Side-chain substitutions in a minibinder for an Emiliania huxleyi LYR protein

The starting design is an 87-residue minibinder that lays its third and fourth helices against a mostly helical surface. Its target is the Complex 1 LYR protein domain-containing protein from Emiliania huxleyi, possibly just one domain of it.

Target sequence: MSAPPLTLYKQLMREAKRFQNYNFREYAIRHVRDDFRRNAGLQGESAARELEHGRLELEKLRRMATGKHAMED

Starting binder sequence: MKKEVKKVLREVLKKIEKSELAKTDKEIKFFRRNIKVVLKIKDKEKFIQGLDFLKFMGETELKKSGNSEEAKEIFRALAKILEKYLS

In silico complex, binder last:
Amino acid sequence: MSAPPLTLYKQLMREAKRFQNYNFREYAIRHVRDDFRRNAGLQGESAARELEHGRLELEKLRRMATGKHAMED
Amino acid sequence: MKKEVKKVLREVLKKIEKSELAKTDKEIKFFRRNIKVVLKIKDKEKFIQGLDFLKFMGETELKKSGNSEEAKEIFRALAKILEKYLS
């Protein structure tokens, strides 16, 4: 397990900062920071699991920040 | 569909306002405030973004330890219903 958590953190933070709504942006920024701190000491399979979860969150934040969703589908 | 989703948001708000958690739980207070914000959004794209944010918050809070069963029920209810309306 060697994926760079710092790179993912920077990507997540970049997406969190794209929210136009102040309250949403502040929550997203806080969540990304708190998760990074909480997970900083993880190793092995626990660290891998949290990296995978973080990549899924990145996809969600990217989708949310664009504001494009097929609600009518 | 927008009218239908707003009805769900108001039902979740009523559940929160009946709960002691509305006074005692920091994240439930924030969740409540943001549901009210989303209900006021006029722009369709920003409204959908707001719904997606609420779903994200609910899912995120459900993964955290330490929530009471009542708090989990609140977060779960909105996250699951909004999943039906969001892809």
């Amino acid at each position: 397990m060697s994926a760079p958590p710092l790179t993912l953190y920077k990507q997540l933070m970049r997406e969190a900062k794209r929210f136009q709504n102040y309250n949403f942006r502040e929550y997203a920024i806080r969540h990304v920071r708190d998760d990074f701190r909480r997970n900083a000491g993880l190793q092995g399979e626990s660290a891998a699991r949290e990296l995978e979860h973080g990549r899924l969150e990145l996809e969600k934040l990217r989708r949310m920040a664009t504001g494009k969703h097929a609600m009518e589908d | 569909m927008k009218k239908e989703v707003k009805k769900v948001l108001r039902e979740v708000l009523k559940k929160i306002e009946k709960s002691e958690l509305a006074k005692t739980d920091k994240e439930i207070k924030f969740f409540r405030r943001n549901i009210k914000v989303v209900l006021k959004i006029k722009d369709k794209e920003k409204f959908i973004q707001g719904l997606d944010f609420l779903k994200f918050m609910g899912e995120t809070e459900l993964k955290k330890s330490g929530n009471s069963e009542e708090a989990k029920e609140i977060f779960r209810a909105l996250a699951k219903i909004l999943e039906k309306y969001l892809s």

The binder's Phe30, Phe53 and Phe56 cover a patch that includes target Phe24, Tyr27, Leu61 and Met64. Around them, binder Glu27, Asp52 and Glu59 form salt bridges with target Arg30, Arg63 and Lys60, respectively. All structures and binding effects here are model predictions, and experiments might show otherwise. Each round makes substitutions in the baseline, the best binder so far.

The first round tries Leu51Glu/Phe53Leu in helix 4. Leu51 has no lasting contact with the target, while Phe53 rests on target Phe24 and Tyr27. The variant ranks lower than the starting design, and the model cannot place it with confidence. Losing the aromatic ring or putting a charge in place of a leucine could be responsible, but there are no reliable contacts to consult.

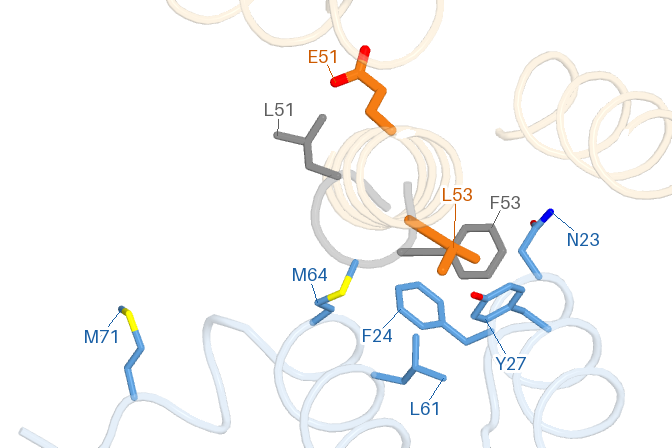
Leu51Glu/Phe53Leu, with old side chains in gray, new ones in orange, and target residues including Phe24 and Tyr27 in blue. The close-ups each come from a single predicted structure, whose polar contacts are dashed; the description keeps to bonds found in a majority of the models.

Round two makes Glu45Asp/Asp52Leu in the same helix. Glu45 has no steady partner, whereas Asp52 pairs with target Arg63 and touches Met64. The ranking is essentially unchanged, and the baseline stays. Leu52 lies against target Met64 and His69, and binder Met1 reaches target Asp73, so new packing may offset the lost salt bridge.

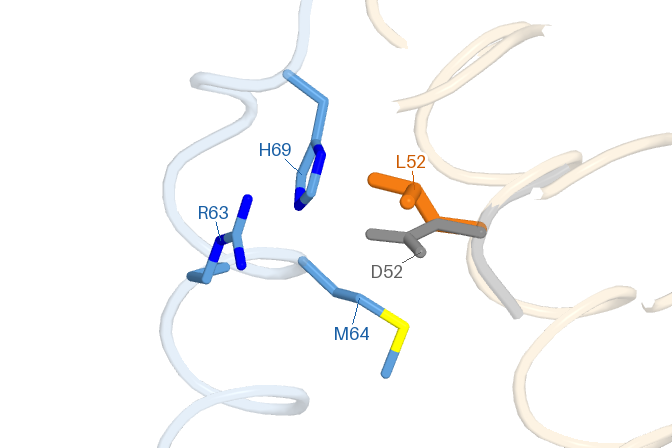
Asp52Leu beside target Arg63, Met64 and His69.

Glu27Phe/Phe56Ile replaces both the helix 3 acid paired with target Arg30 and the helix 4 ring lying on target Tyr27, His31, Leu61 and Met64. By the model, this design is far less likely to bind. No dependable pose emerges, plausibly because a salt bridge and a broad packing surface are removed together.

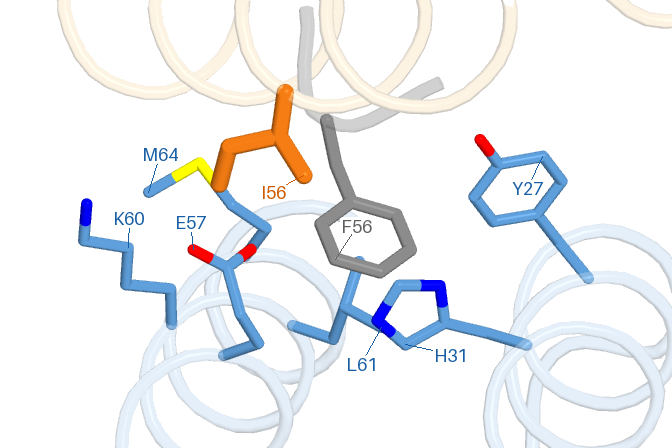
Phe56Ile among target Tyr27, His31, Leu61 and Met64.

In round four, Phe30Gln/Phe56Trp changes that same helix 4 ring along with Phe30, which leans on target Asn23 and Tyr27 from helix 3. The pair is predicted to boost binding greatly and becomes the baseline. Trp56 keeps the old contacts, adds target Ala28 and hydrogen bonds to target Glu57. Gln30 stays on target Tyr27 while hydrogen bonding to the target's Arg30 and Asn23 backbone, and nearby helix 3 residues gain packing too. Tryptophan's ring NH and glutamine's amide offer bonds that phenylalanine cannot make, which probably suits a greasy patch with a polar border. Their separate contributions are unknown.

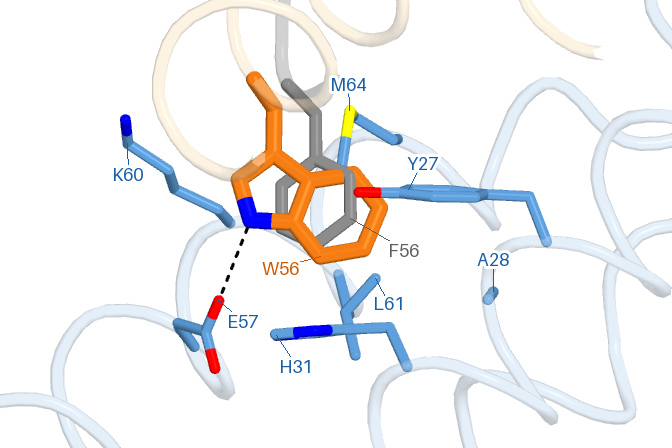
Phe56Trp with target Tyr27, Ala28, His31, Glu57, Leu61 and Met64.

Next comes Glu27Lys/Glu61Asp. Glu27 touches target Tyr27 as well as pairing with Arg30, and Glu61, in helix 4, hydrogen bonds to that tyrosine. The result ranks far lower. Asp61 preserves the glutamate's contacts, but Lys27 finds no steady partner, and binder Gln30 loses its bond to the target backbone. Reversing the charge beside an arginine is the likelier cause, though it is not tested alone.

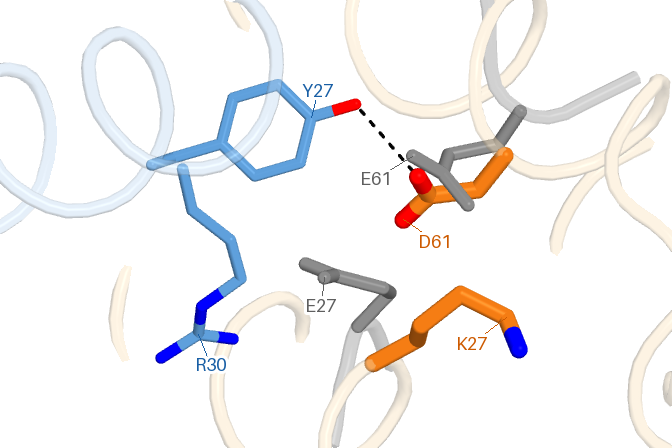
Glu27Lys/Glu61Asp near target Tyr27 and Arg30.

Round six introduces Val37Asp/Ile41Met. Val37, in helix 3, sits against target Asn21 and Phe24, and Ile41, in the following loop, only grazes target Met71. The model finds this variant more likely to bind, and both substitutions are carried forward. Asp37 hydrogen bonds to target Asn21 and Asn23, while Met41 settles on target Phe24. The two may complement each other, with the carboxylate accepting bonds from the amides and the flexible methionine covering the ring that valine used to touch.

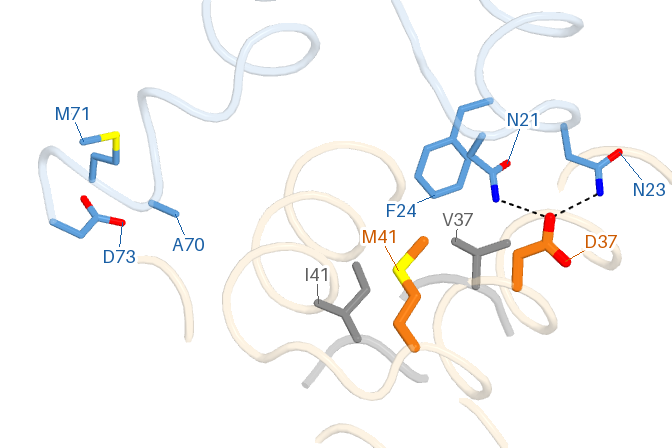
Val37Asp/Ile41Met with target Asn21, Asn23, Phe24 and Met71.

Asp37Tyr/Met57Tyr puts large rings in place of that aspartate and of a helix 4 methionine resting on target Tyr27. Predicted binding is sharply diminished. The binder adopts a different pose, with Tyr37 on target Met64 and Tyr57 on target Asn23, suggesting that the earlier arrangement cannot accommodate the added bulk, the lost hydrogen bonds, or both.

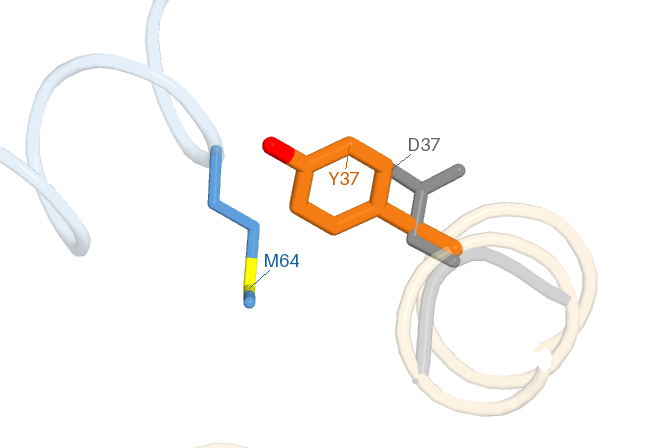
Asp37Tyr beside target Met64, with the old binder overlaid on the new pose.

Round eight changes two loop residues with Met41Leu/Lys64Gln. Met41 contacts target Phe24, and Lys64 lies near the similarly charged target Arg38. This design ranks below the baseline. Leu41 makes no lasting contact, Gln64 merely brushes target His31 and Arg38, and binder Glu27 slips off target Tyr27. Leucine may lack methionine's reach, and any relief of charge repulsion seems too small to compensate.

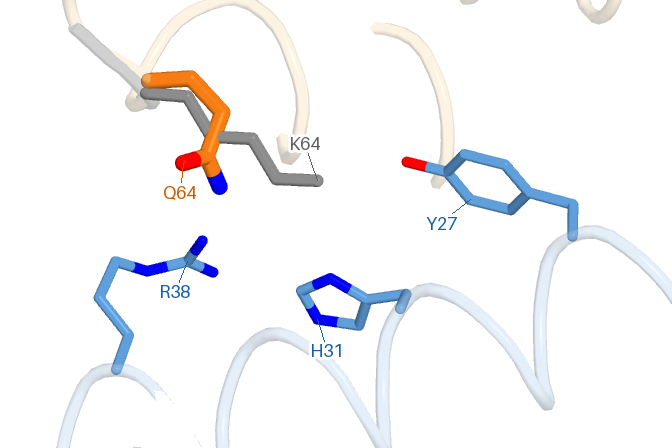
Lys64Gln near target Tyr27, His31 and Arg38.

Glu45Met/Trp56Ser alters a glutamate that skims target Gly67 and Met71, together with the tryptophan seated among target Tyr27, His31, Glu57 and their neighbors. The substitutions are predicted to diminish binding. Met45 gains packing against target Met71, but Ser56 retains only target Met64. An extra contact at the edge apparently cannot replace a large, hydrogen-bonded ring at the center.

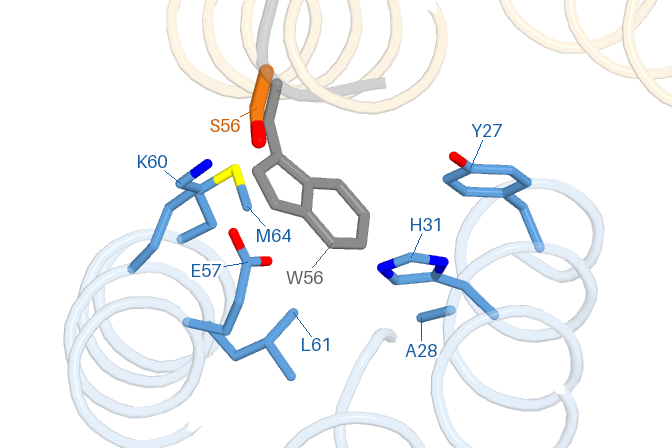
Trp56Ser among target Tyr27, His31, Glu57, Leu61 and Met64.

Round ten tests Asp37Asn/Lys64Leu, replacing the acid bonded to target Asn21 and Asn23 and the lysine near target Arg38. The variant falls far lower in the ranking. Both new side chains make only glancing contact with those partners, and binder Gln30 and Arg33 each lose an interaction with target Asn23. Asparagine matches aspartate in size but is a weaker hydrogen bond acceptor, which may loosen this stretch of helix 3.

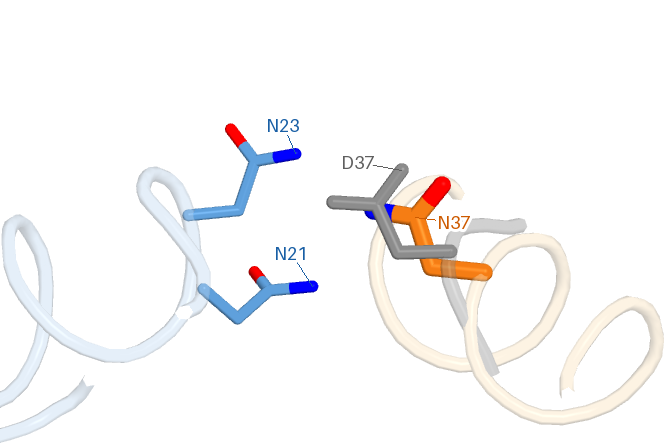
Asp37Asn beside target Asn21 and Asn23.

With Glu27Asp/Phe53Tyr, the acid contacting target Tyr27 and Arg30 is shortened, and a hydroxyl is added to the ring now nestled among target Phe19, Phe24, Tyr27 and Met64. Binding becomes less likely, by the model. Tyr53 keeps those contacts and bonds to the backbone of target Phe24. Asp27 holds the salt bridge but leaves target Tyr27, and binder Gln30 loses its bond to target Arg30. The cost could lie in the shorter reach or in burying a polar hydroxyl.

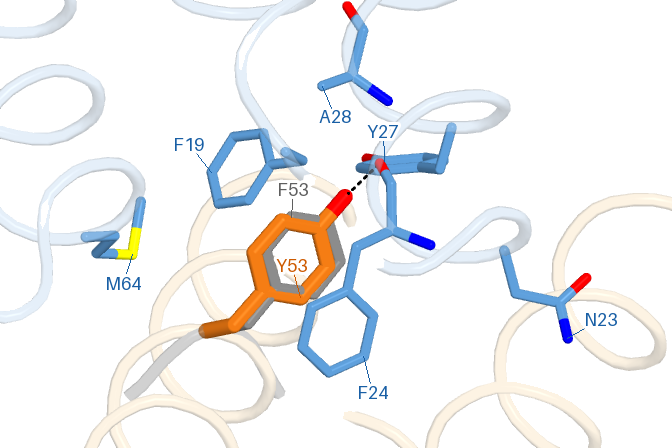
Phe53Tyr with target Phe19, Phe24, Tyr27 and Met64.

Round twelve makes Gln30Arg/Glu45Asp. Gln30 links target Asn23, Tyr27 and Arg30, while Glu45 hardly reaches the target. The pair ranks lower. The binder's new arginine lies against the target's Arg30 without the glutamine's hydrogen bonds, binder Lys26 and Glu27 lose packing, and Asp45 has no steady contact. Trading hydrogen bonds for adjacent positive charges is a plausible explanation.

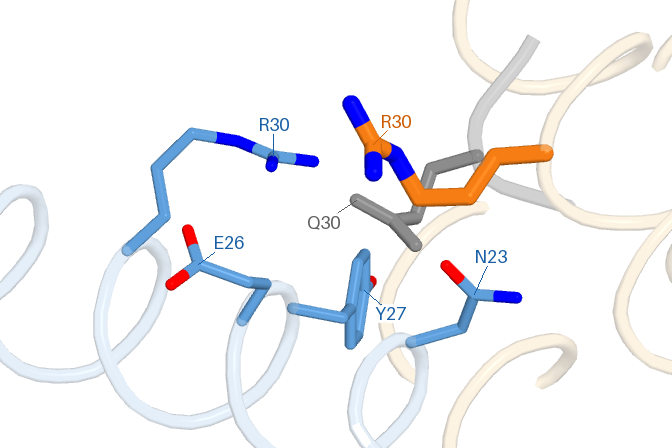
Gln30Arg near target Asn23, Glu26, Tyr27 and Arg30.

Glu27Asp/Phe53Ile again shortens the acid beside target Tyr27 and Arg30, this time putting a branched aliphatic group in place of the ring that also touches Tyr27. The model predicts greatly diminished binding. The salt bridge survives, and Ile53 still meets target Phe19, Phe24 and Met64. However, binder positions 27, 53 and 61 all stop packing against target Tyr27, while binder Phe31 moves onto it. Since Asp27 is also present in round eleven, the larger drop suggests that isoleucine fits position 53 less well than tyrosine.

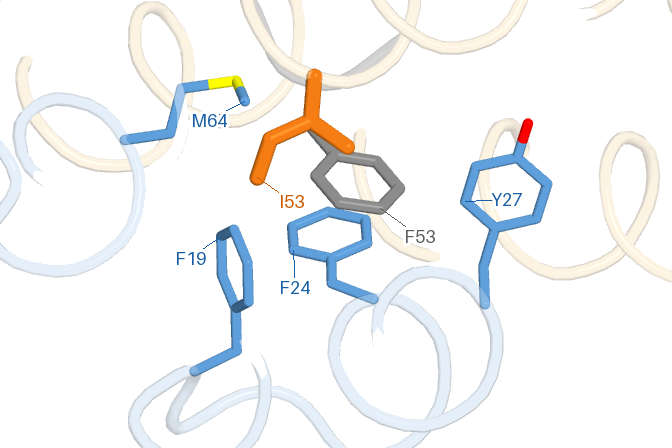
Phe53Ile among target Phe19, Phe24, Tyr27 and Met64.

Round fourteen exchanges basic residues in helix 3 through Lys26Arg/Arg33Lys. Lys26 lies against target Arg30, and Arg33 hydrogen bonds to target Asn23. The design ranks about level with the baseline and is not adopted. Arg26 adds a salt bridge to target Asp34, while Lys33 touches Asn23 without the hydrogen bond, so a gain and a loss may cancel.

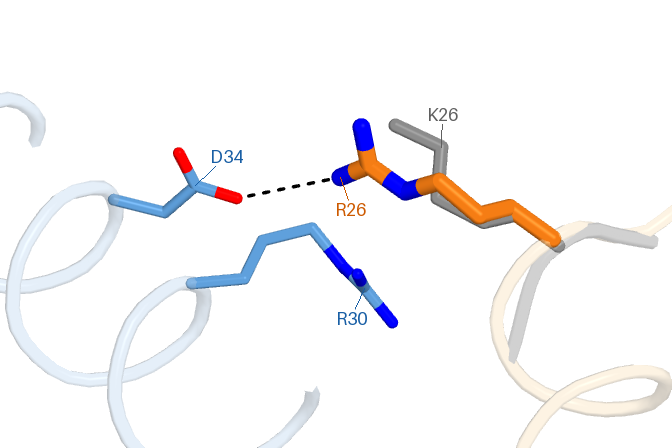
Lys26Arg beside target Arg30 and Asp34.

Lys26Arg/Lys63Arg repeats the substitution beside target Arg30 and also changes a helix 4 lysine close to target Lys60. This combination ranks higher and becomes the baseline. Arg26 again reaches target Asp34, and the binder's Arg63 forms a salt bridge with target Glu50 and a hydrogen bond with target His53. Binder Glu59 also pairs with target Lys60. Arginine's long reach and broad charged group probably help it find these partners. The difference from the previous round could reflect gaining Arg63, keeping Arg33, or both.

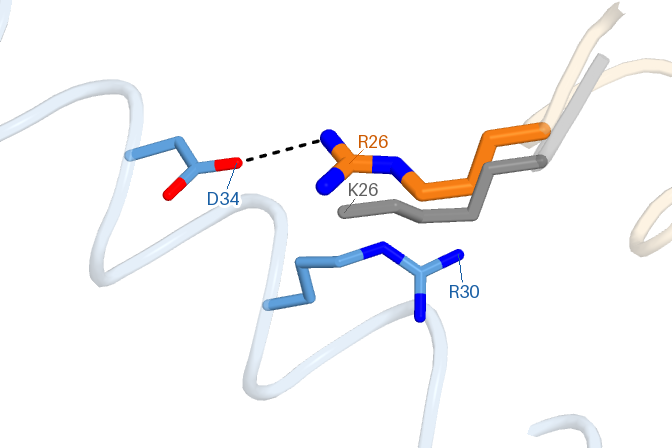
Lys26Arg with the target's Arg30 and Asp34.

Round sixteen applies Gln30Ile/Phe53Glu to the glutamine bonded to target Asn23 and Arg30 and the ring on the hydrophobic patch around target Phe24. The model rates the variant less likely to bind. Ile30 keeps only target Tyr27, Glu53 keeps only Phe24, and binder Asn34 and Val38 come away from that phenylalanine. Both substitutions look mismatched, since isoleucine's side chain cannot hydrogen bond and glutamate is costly to bury.

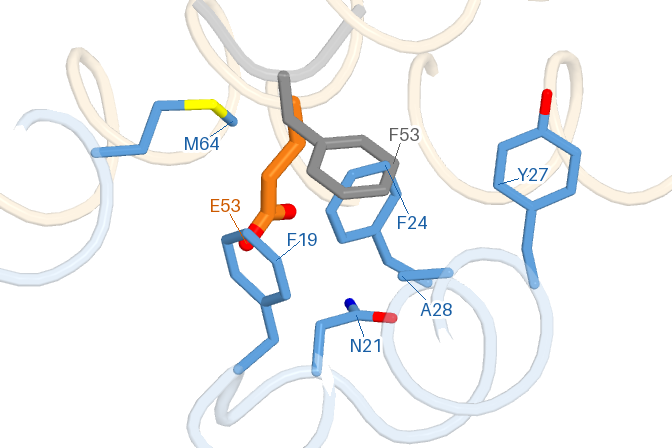
Phe53Glu near target Phe19, Phe24, Tyr27 and Met64.

Arg33Met/Phe53Met replaces the same ring, along with an arginine that now engages both target Asn23 and Glu26. Diminished binding is predicted. Met53 touches the same residues as phenylalanine, but Met33 offers neither the hydrogen bond nor the salt bridge, and binder Arg26 parts from target Asp34. The polar losses may explain the drop, though a flexible chain could also pack less snugly than a ring.

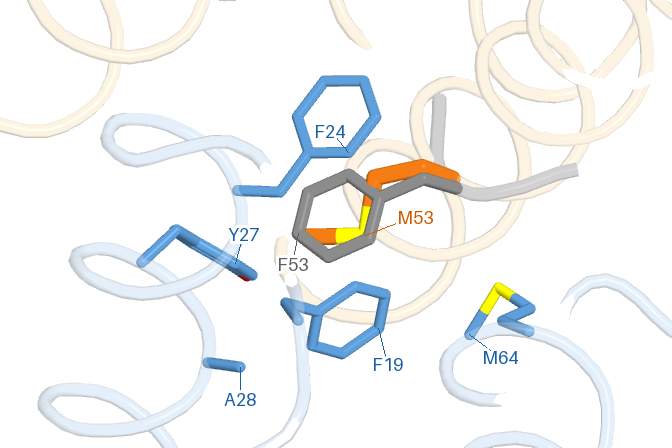
Phe53Met with target Phe19, Phe24, Tyr27 and Met64.

Round eighteen, Asp37Asn/Lys64His, revisits the acid bonded to target Asn21 and Asn23 and the lysine near target Arg38. It ranks far below the baseline. His64 rests against Arg38, but Asn37 again loses the hydrogen bonds, and binder Glu27 leaves target Tyr27. Two large drops with different residues at position 64 point toward Asp37Asn, although both variants also lack Lys64.

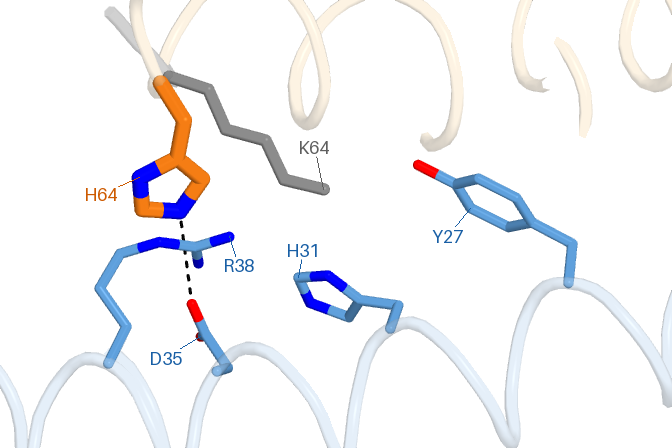
Lys64His near target Tyr27, His31, Asp35 and Arg38.

The best design overall comes from round fifteen and carries Lys26Arg/Phe30Gln/Val37Asp/Ile41Met/Phe56Trp/Lys63Arg. It ranks far higher than the starting design, and its interface is predicted with confidence.

Final binder sequence: MKKEVKKVLREVLKKIEKSELAKTDREIKQFRRNIKDVLKMKDKEKFIQGLDFLKWMGETELRKSGNSEEAKEIFRALAKILEKYLS

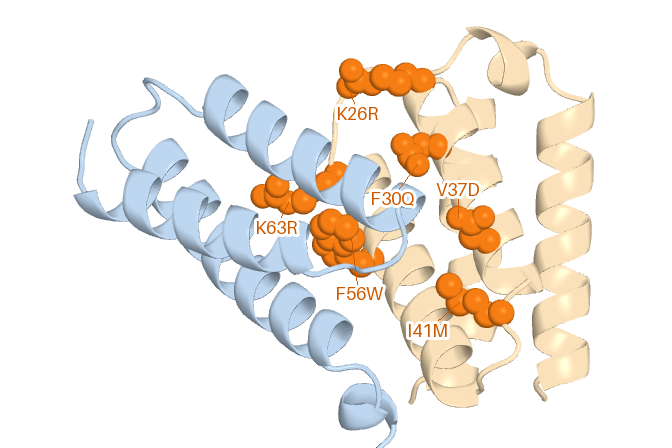
The final complex, with the target in pale blue, the binder in pale orange, and side chains that differ from the start as orange spheres.

Against this target, the predictions favor an aromatic center on the binder: phenylalanine at position 53 against target Phe19, Phe24, Tyr27 and Met64, and tryptophan at 56, packing broadly and bonding to target Glu57. Beside it they favor glutamine at 30 and aspartate at 37 for hydrogen bonds around target Asn21 and Asn23, and methionine at 41 to reach target Phe24. At the rim they favor long, complementary charges, with glutamates at 27 and 59 facing target Arg30 and Lys60, and arginines at 26, 33 and 63 facing target Asp34, Glu26 and Glu50.

Because substitutions come in pairs, these individual preferences remain inferences. The predictions argue against shrinking binder position 56, replacing Phe53, or putting a positive charge at 27 or 30. Even conservative changes such as Glu27Asp and Asp37Asn appear only in lower-ranked designs, as does every replacement of binder Lys64, despite its like-charged neighbor on the target.